Designing a nanobody against an Asgard DUF2240 family protein

The starting design is a 112-residue nanobody that sits across two loops of its target, a DUF2240 family protein from the Asgard group. All structures and binding outcomes here are computed, not measured.

Target sequence, possibly a single domain: MNGRDILLILVHLFRKRGEEVKIHKAVEYLSFTCRYGTPSNIRKLLSVALEKDMISRMEDSISAKFEYGVQRLSPNQTAILRNQVVITSTNNEMH

Starting nanobody: EVQLVESGGGLVQAGGSLRLSCVASGIDVSTARLAWYRQPPGNERDWVATIAPRETYYADSVKGRFTVSRDNAKNTLYLQMNSLEPEDTATYYCWDKAYQIWGQGTLVTVSS

Folding the sequences together gives this model.
Amino acid sequence: MNGRDILLILVHLFRKRGEEVKIHKAVEYLSFTCRYGTPSNIRKLLSVALEKDMISRMEDSISAKFEYGVQRLSPNQTAILRNQVVITSTNNEMH
Amino acid sequence: EVQLVESGGGLVQAGGSLRLSCVASGIDVSTARLAWYRQPPGNERDWVATIAPRETYYADSVKGRFTVSRDNAKNTLYLQMNSLEPEDTATYYCWDKAYQIWGQGTLVTVSS
Repeated sequence: MNGRDILLILVHLFRKRGEEVKIHKAVEYLSFTCRYGTPSNIRKLLSVALEKDMISRMEDSISAKFEYGVQRLSPNQTAILRNQVVITSTNNEMH
Repeated sequence: EVQLVESGGGLVQAGGSLRLSCVASGIDVSTARLAWYRQPPGNERDWVATIAPRETYYADSVKGRFTVSRDNAKNTLYLQMNSLEPEDTATYYCWDKAYQIWGQGTLVTVSS
């Protein structure tokens, strides 16, 4: 999974769930509502995003370190990512 | 000192209106990215609305009923709540992204 795909998923998250999102709510939303992948793979995606300085973490919450309000987010872009989130670069799951 | 102070909460009947205020200190409201959250009794905090210099976003549950705005001269963020429903009962918080701080909250109770 490339950095552009991670960025699109994060844009979707923060535009729909707000500026500060609890980690378990982010995982629930991205895995069960958006169906991007399993909760385990979503937790790994969030760990990769933190490592790449795309998000910041405070306690049990995350927020974006990039501007997401002006990005276009089309249904076609999110539809092609359904069930595509598989993270093999780390076993670290954000909890 | 950086601080956010909410006010304007109270008891209102369903269908009524209420305006909440969030007075900022040490943060310039005209350039800030600020948000309203709410915590219903016994539940986790949920996002309500976000305002930034060029954009405003609302949770689906409040679109068309709530309006976020600011008064730069008073360094104050507002939440205008119309057509209130009992499910809008919550403690309302404002939040600043840059400092990642919360206000103390203001309680809104909507009776049927």

Numbering is sequential along each chain, with no antibody scheme. The binder surrounds the target's acidic Glu19 and Glu20 with Arg33, Tyr37, Thr50, Trp95 and Lys97. Its framework Trp47 rests on target residues 16 to 18, its CDR2 meets the loop around target Gly69, and its CDR3 reaches target Met58. Each variant edits the best binder so far, called the incumbent.

1. With Y57E in CDR2, the binder is expected to bind less tightly. Tyr57 lies against target Arg15 and Gly69 and hydrogen-bonds to the Gly69 backbone. The variant cannot be placed reliably, but glutamate probably replaces that packing poorly.

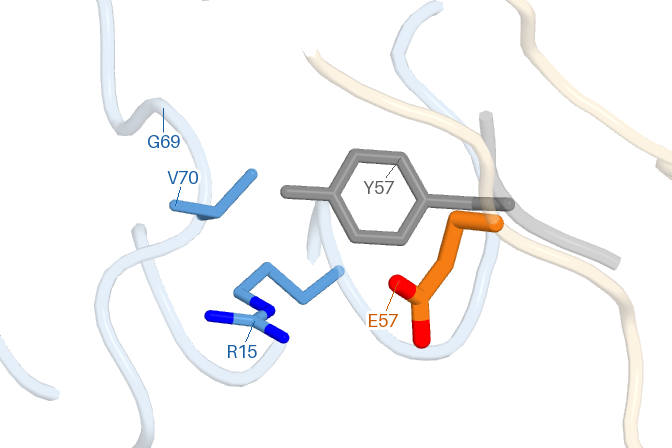
Y57E beside target Arg15, Gly69 and Val70, with the old side chain gray, the new one orange and target residues blue. These views use one predicted model apiece and draw its polar contacts as dashes; some don't hold up in repeat predictions, and the text doesn't count them.

2. The predicted interaction of the R33A variant loses strength against the incumbent. Arg33, in CDR1, forms salt bridges with target Glu19 and Glu67. No dependable pose emerges with alanine, which presumably suffers from offering neither charge nor bulk.

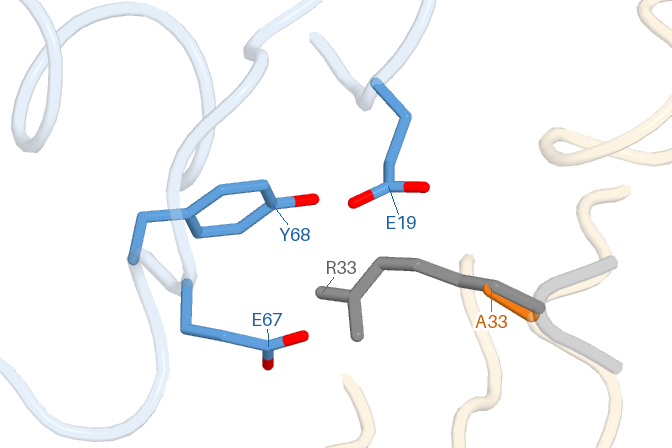
R33A beside target Glu19, Glu67 and Tyr68.

3. The T50S variant is predicted to bind about as well as the incumbent. Thr50, in CDR2, rests against target Glu19, which serine only grazes. The lost methyl group seems to matter little, and threonine stays.

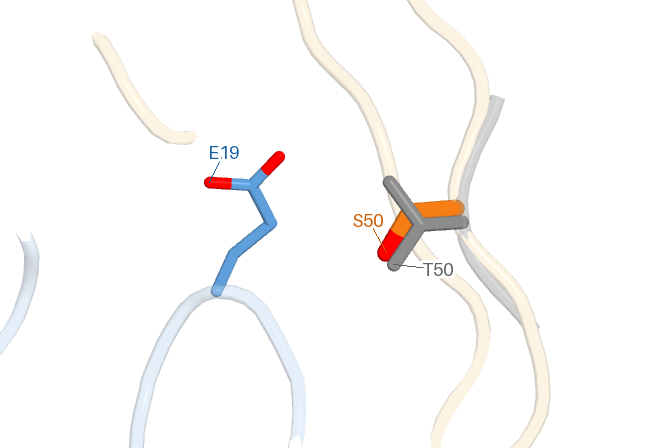
T50S beside target Glu19.

4. With T50D and Y57L, the binder is expected to bind far less tightly. Its placement is uncertain. Aspartate would put negative charge beside target Glu19, and leucine cannot make tyrosine's hydrogen bond to target Gly69, but this variant does not separate the two effects.

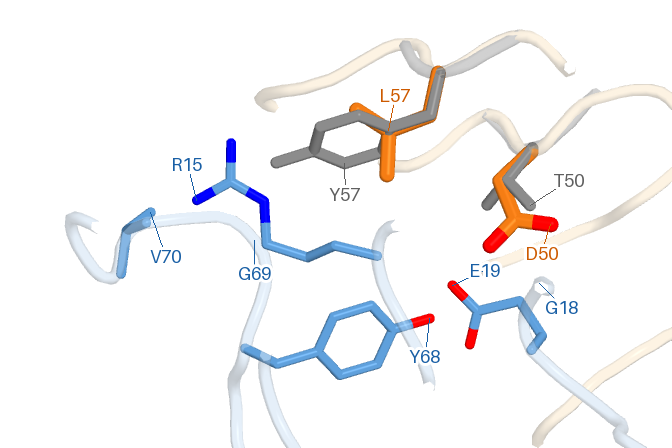
T50D and Y57L laid onto the earlier pose, near target Arg15, Glu19 and Gly69.

5. The modelled interaction of the A35Q variant loses strength. Ala35, in CDR1, just brushes target Glu19. Glutamine may crowd this spot, though there is no trustworthy pose to confirm it.

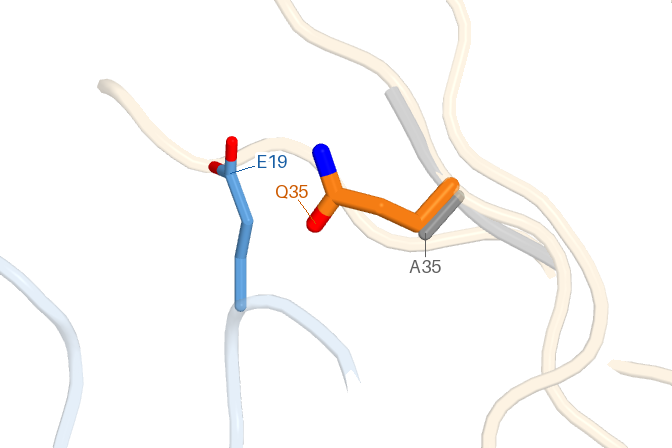
A35Q beside target Glu19.

6. The variant with E55F and Q100Y is a stronger predicted binder than the incumbent. In CDR2, Glu55 sits near the like-charged target Glu67, whereas phenylalanine packs against Glu67, Gly69 and Val70. In CDR3, Tyr100 keeps glutamine's contact with target Met58 and adds packing and a hydrogen bond to target Glu20. Either edit could explain the gain, and both carry forward.

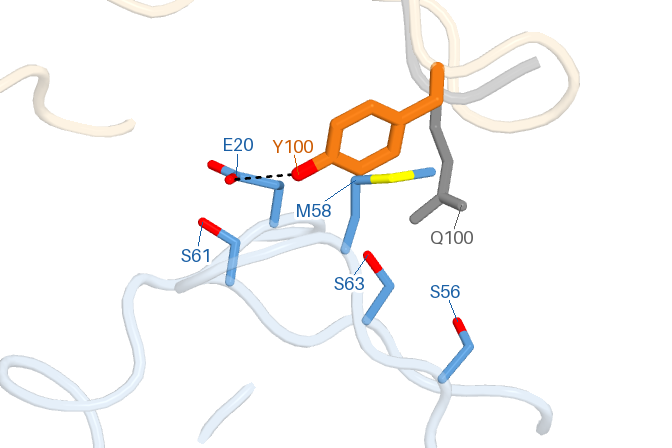
Q100Y beside target Glu20 and Met58.

7. With R33Y, the binder is expected to bind about as tightly. Tyrosine gives up both salt bridges and only skims target Glu67. However, binder Arg54 now pairs with Glu67 and touches target Val70, while binder Phe55 trades Glu67 for target Tyr68. These adjustments may offset the loss. Arg33 stays.

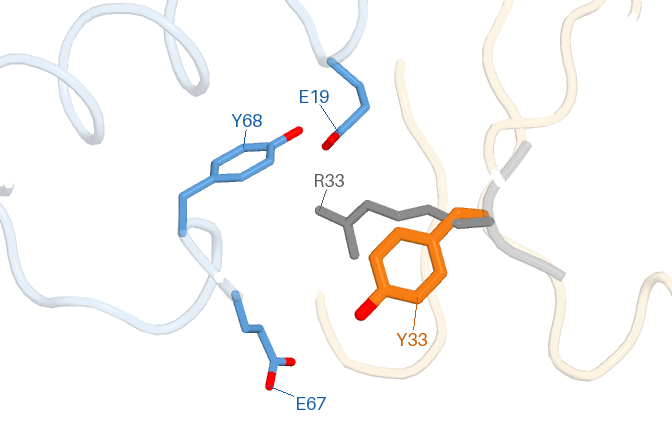
R33Y beside target Glu19, Glu67 and Tyr68.

8. The computed interaction of the Y57T variant loses strength. In the incumbent, Tyr57 covers target Tyr68 and Gly69 and hydrogen-bonds to Glu67 and the Gly69 backbone. Threonine hardly reaches target Arg15 and Gly69, suggesting that it is too short.

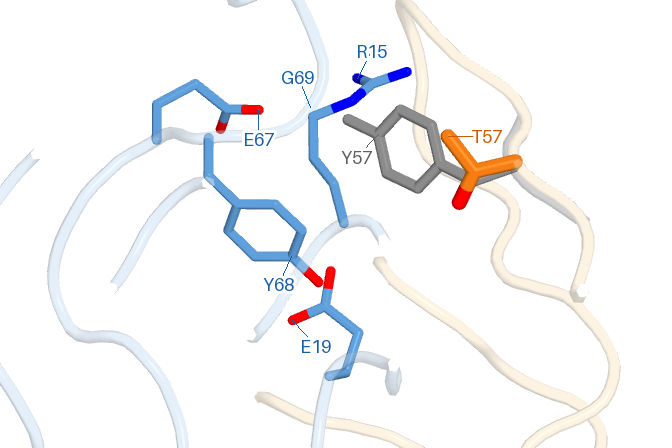
Y57T beside target Arg15, Glu67, Tyr68 and Gly69.

9. The variant with W95T and Y100F, both in CDR3, is a weaker predicted binder. Trp95 covers target Glu19 and Glu20, while threonine makes no lasting contact. Phe100 retains target Met58 but loses Glu20. The binder also shifts: its Tyr37 rearranges its contacts, and its Glu44 loses a hydrogen bond to target His24. Uncovering the acidic pair is a plausible cause, to which both edits could contribute.

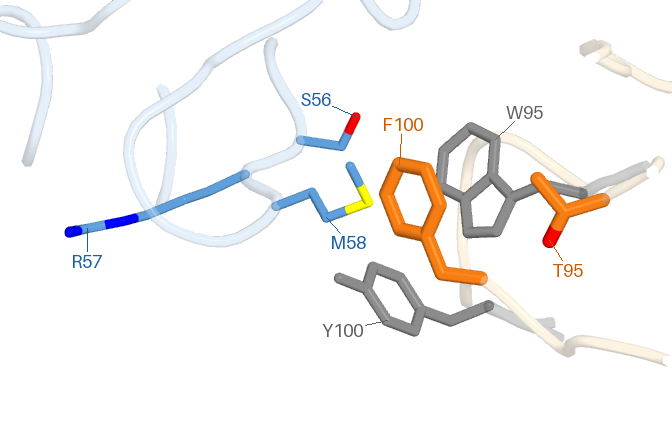
W95T and Y100F near target Ser56, Arg57 and Met58, with the old binder laid onto the new pose.

10. With K97R in CDR3, the binder is expected to bind less tightly. Arginine keeps lysine's salt bridge to target Glu19 and its hydrogen bond to the target Ala64 backbone, and adds packing against Glu19. Binder Phe55 loses touch with target Glu67, but the contacts do not clearly explain the result.

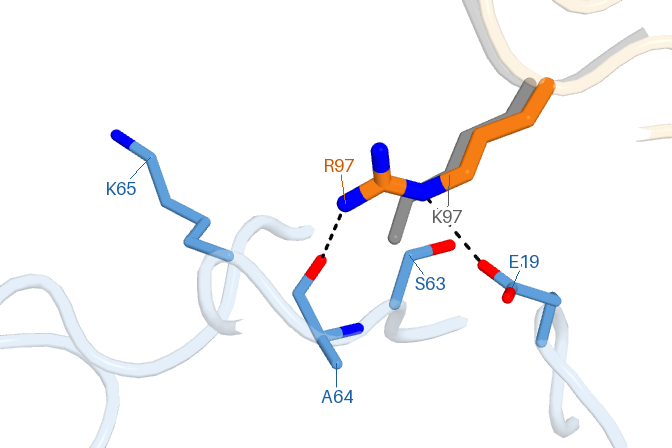
K97R beside target Glu19 and Ala64.

11. The predicted interaction of the variant with W95F and Y100R loses a great deal of strength. The incumbent's two rings together cover target Glu19, Glu20 and Met58, and the variant has no reliable pose. Shrinking one ring and removing the other may cost more than a positive charge near Glu20 can repay.

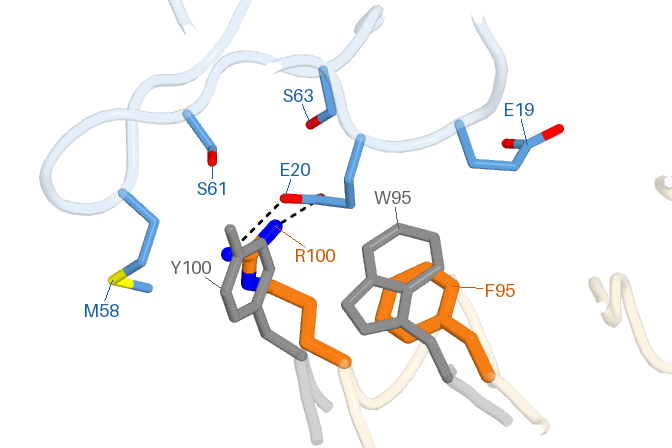
W95F and Y100R beside target Glu19, Glu20 and Met58.

12. The variant with F55K and Y100D is a far weaker predicted binder. It removes the rings lying on the target's Glu67 loop and on its Glu20 and Met58, and aspartate may also repel Glu20. With two edits and an uncertain placement, the loss cannot be apportioned.

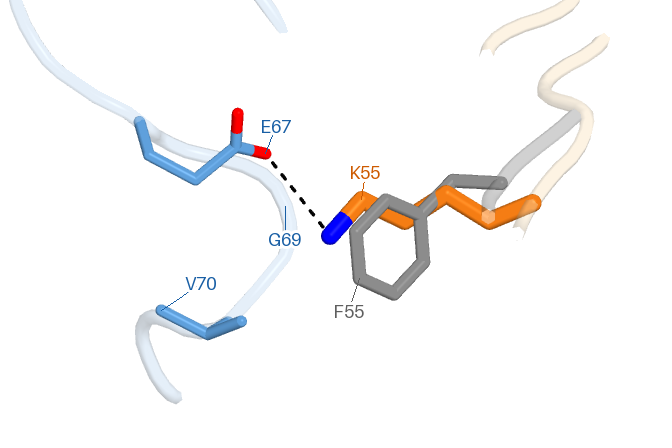
F55K beside target Glu67, Gly69 and Val70.

13. With Y100G, the binder is expected to bind less tightly. Glycine keeps none of tyrosine's contacts with target Glu20 and Met58, and binder Tyr57 exchanges its hold on target Gly69 for a hydrogen bond to Tyr68. This single edit suggests that Tyr100 contributes in its own right, although glycine may also loosen CDR3.

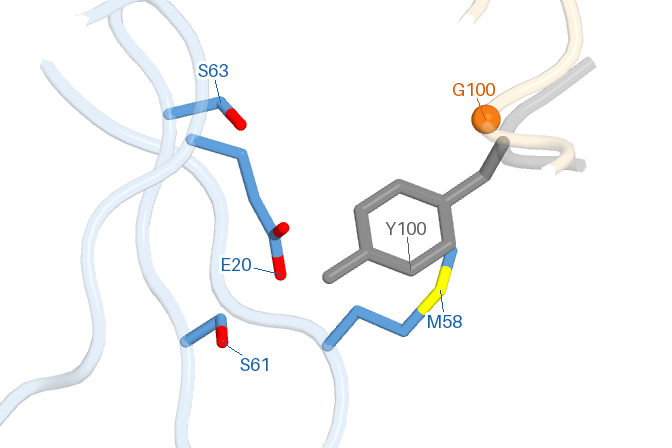
Y100G beside target Glu20 and Met58.

14. The modelled interaction of the R33K variant gains strength over the incumbent. Lysine keeps the packing and salt bridge with target Glu19 but drops the bridge to Glu67. Meanwhile, binder Phe55 gains contact with target Tyr68, and binder Tyr57 hydrogen-bonds to target Arg15. The slimmer cation may let CDR2 settle more favorably. R33K carries forward.

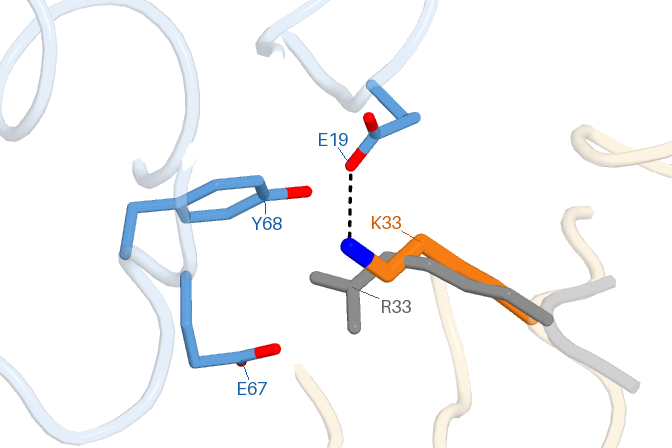
R33K beside target Glu19, Glu67 and Tyr68.

15. The Y57L variant is a stronger predicted binder and becomes the incumbent. Leucine gives up tyrosine's hydrogen bonds to target Arg15 and the Gly69 backbone, and packs against Arg15 and Tyr68. Nonpolar fit seems to count for more than those bonds. This casts suspicion on T50D in variant 4, although the surrounding binder has since changed.

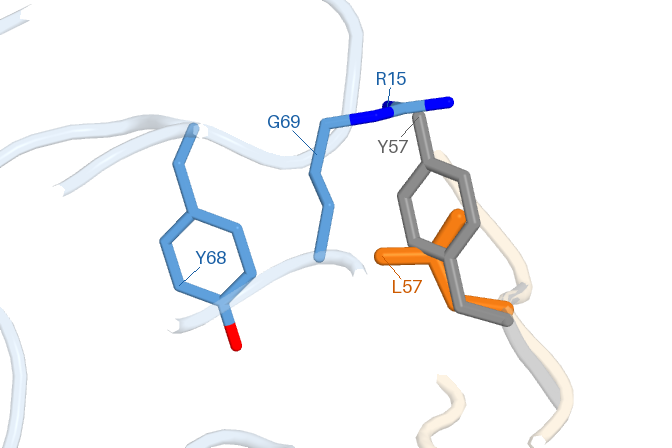
Y57L beside target Arg15, Tyr68 and Gly69.

16. With L57F, the binder is expected to bind less tightly. Phenylalanine keeps leucine's partners and adds target Gly69, while target Glu67 gains a salt bridge to binder Lys33 and loses contact with binder Phe55. The contacts give no clear explanation; perhaps leucine's shape fits better than a flat ring.

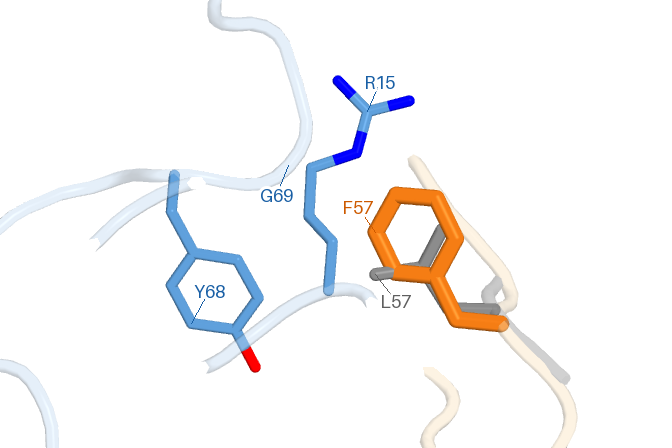
L57F beside target Arg15, Tyr68 and Gly69.

17. The computed interaction of the R54E variant roughly keeps the incumbent's strength. Arg54, in CDR2, only grazes target Val70. Glutamate sits near the like-charged target Glu67 at no evident cost, possibly because water screens this edge of the interface. Arg54 stays.

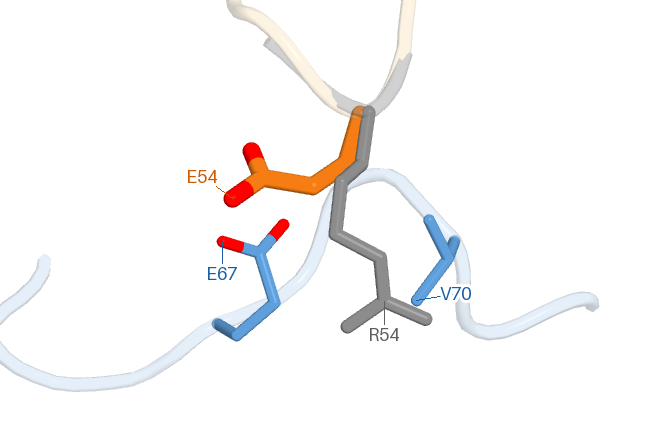
R54E beside target Glu67 and Val70.

18. The T50A variant is a weaker predicted binder. Thr50 lightly touches target Gly18, Glu19 and Tyr68, whereas alanine has no steady partner. Binder Asp46 gains a salt bridge to target Arg17, and binder Phe55 moves from target Tyr68 to Val70. Since serine is tolerated in variant 3, the hydroxyl may matter, though it shows no hydrogen bond to the target.

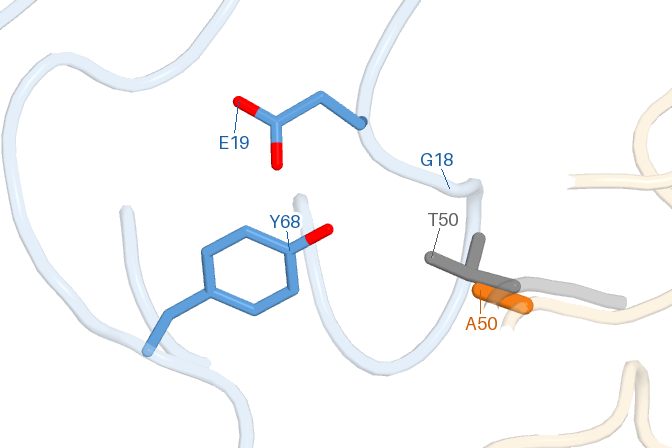
T50A beside target Gly18, Glu19 and Tyr68.

The best design is variant 15, carrying R33K, E55F, Y57L and Q100Y. It is predicted to bind far more strongly than the start, with a confidently modelled interface.

Final nanobody: EVQLVESGGGLVQAGGSLRLSCVASGIDVSTAKLAWYRQPPGNERDWVATIAPRFTLYADSVKGRFTVSRDNAKNTLYLQMNSLEPEDTATYYCWDKAYYIWGQGTLVTVSS

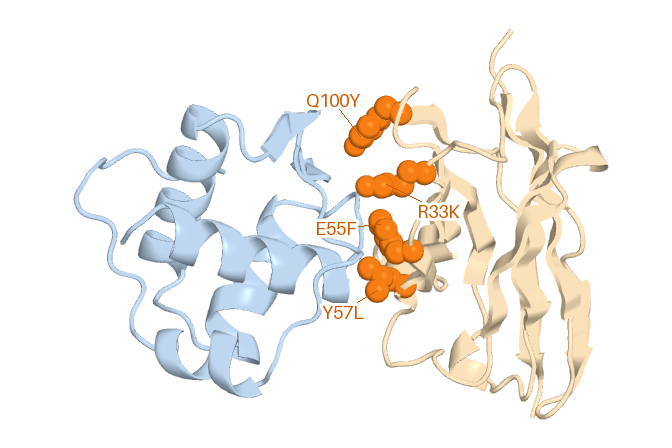
The final complex, with the target pale blue, the binder pale orange and side chains that differ from the start as orange spheres.

The predictions favor a binder that surrounds target Glu19 and Glu20 with positive charges and aromatic rings. At binder positions 33 and 97, lysine pairs with Glu19 and fares better than arginine. Binder Trp95 covers both glutamates, though it is never edited alone, and binder Tyr100 spans target Glu20 and Met58. Framework Tyr37, Trp47 and Trp102 add packing that no edit tests.

Along the target's Glu67 to Gly69 loop and nearby Arg15, the predictions favor nonpolar packing, with phenylalanine at binder position 55 and leucine at 57. Position 50 suits a small hydroxyl-bearing side chain, position 35 prefers alanine to glutamine, and position 54 tolerates either charge. The predictions argue against alanine at 33 or 50, against glutamate, threonine or phenylalanine at 57, and against stripping away the CDR3 rings. On the less certain evidence of paired edits, they also disfavor acidic side chains facing target Glu19 and Glu20.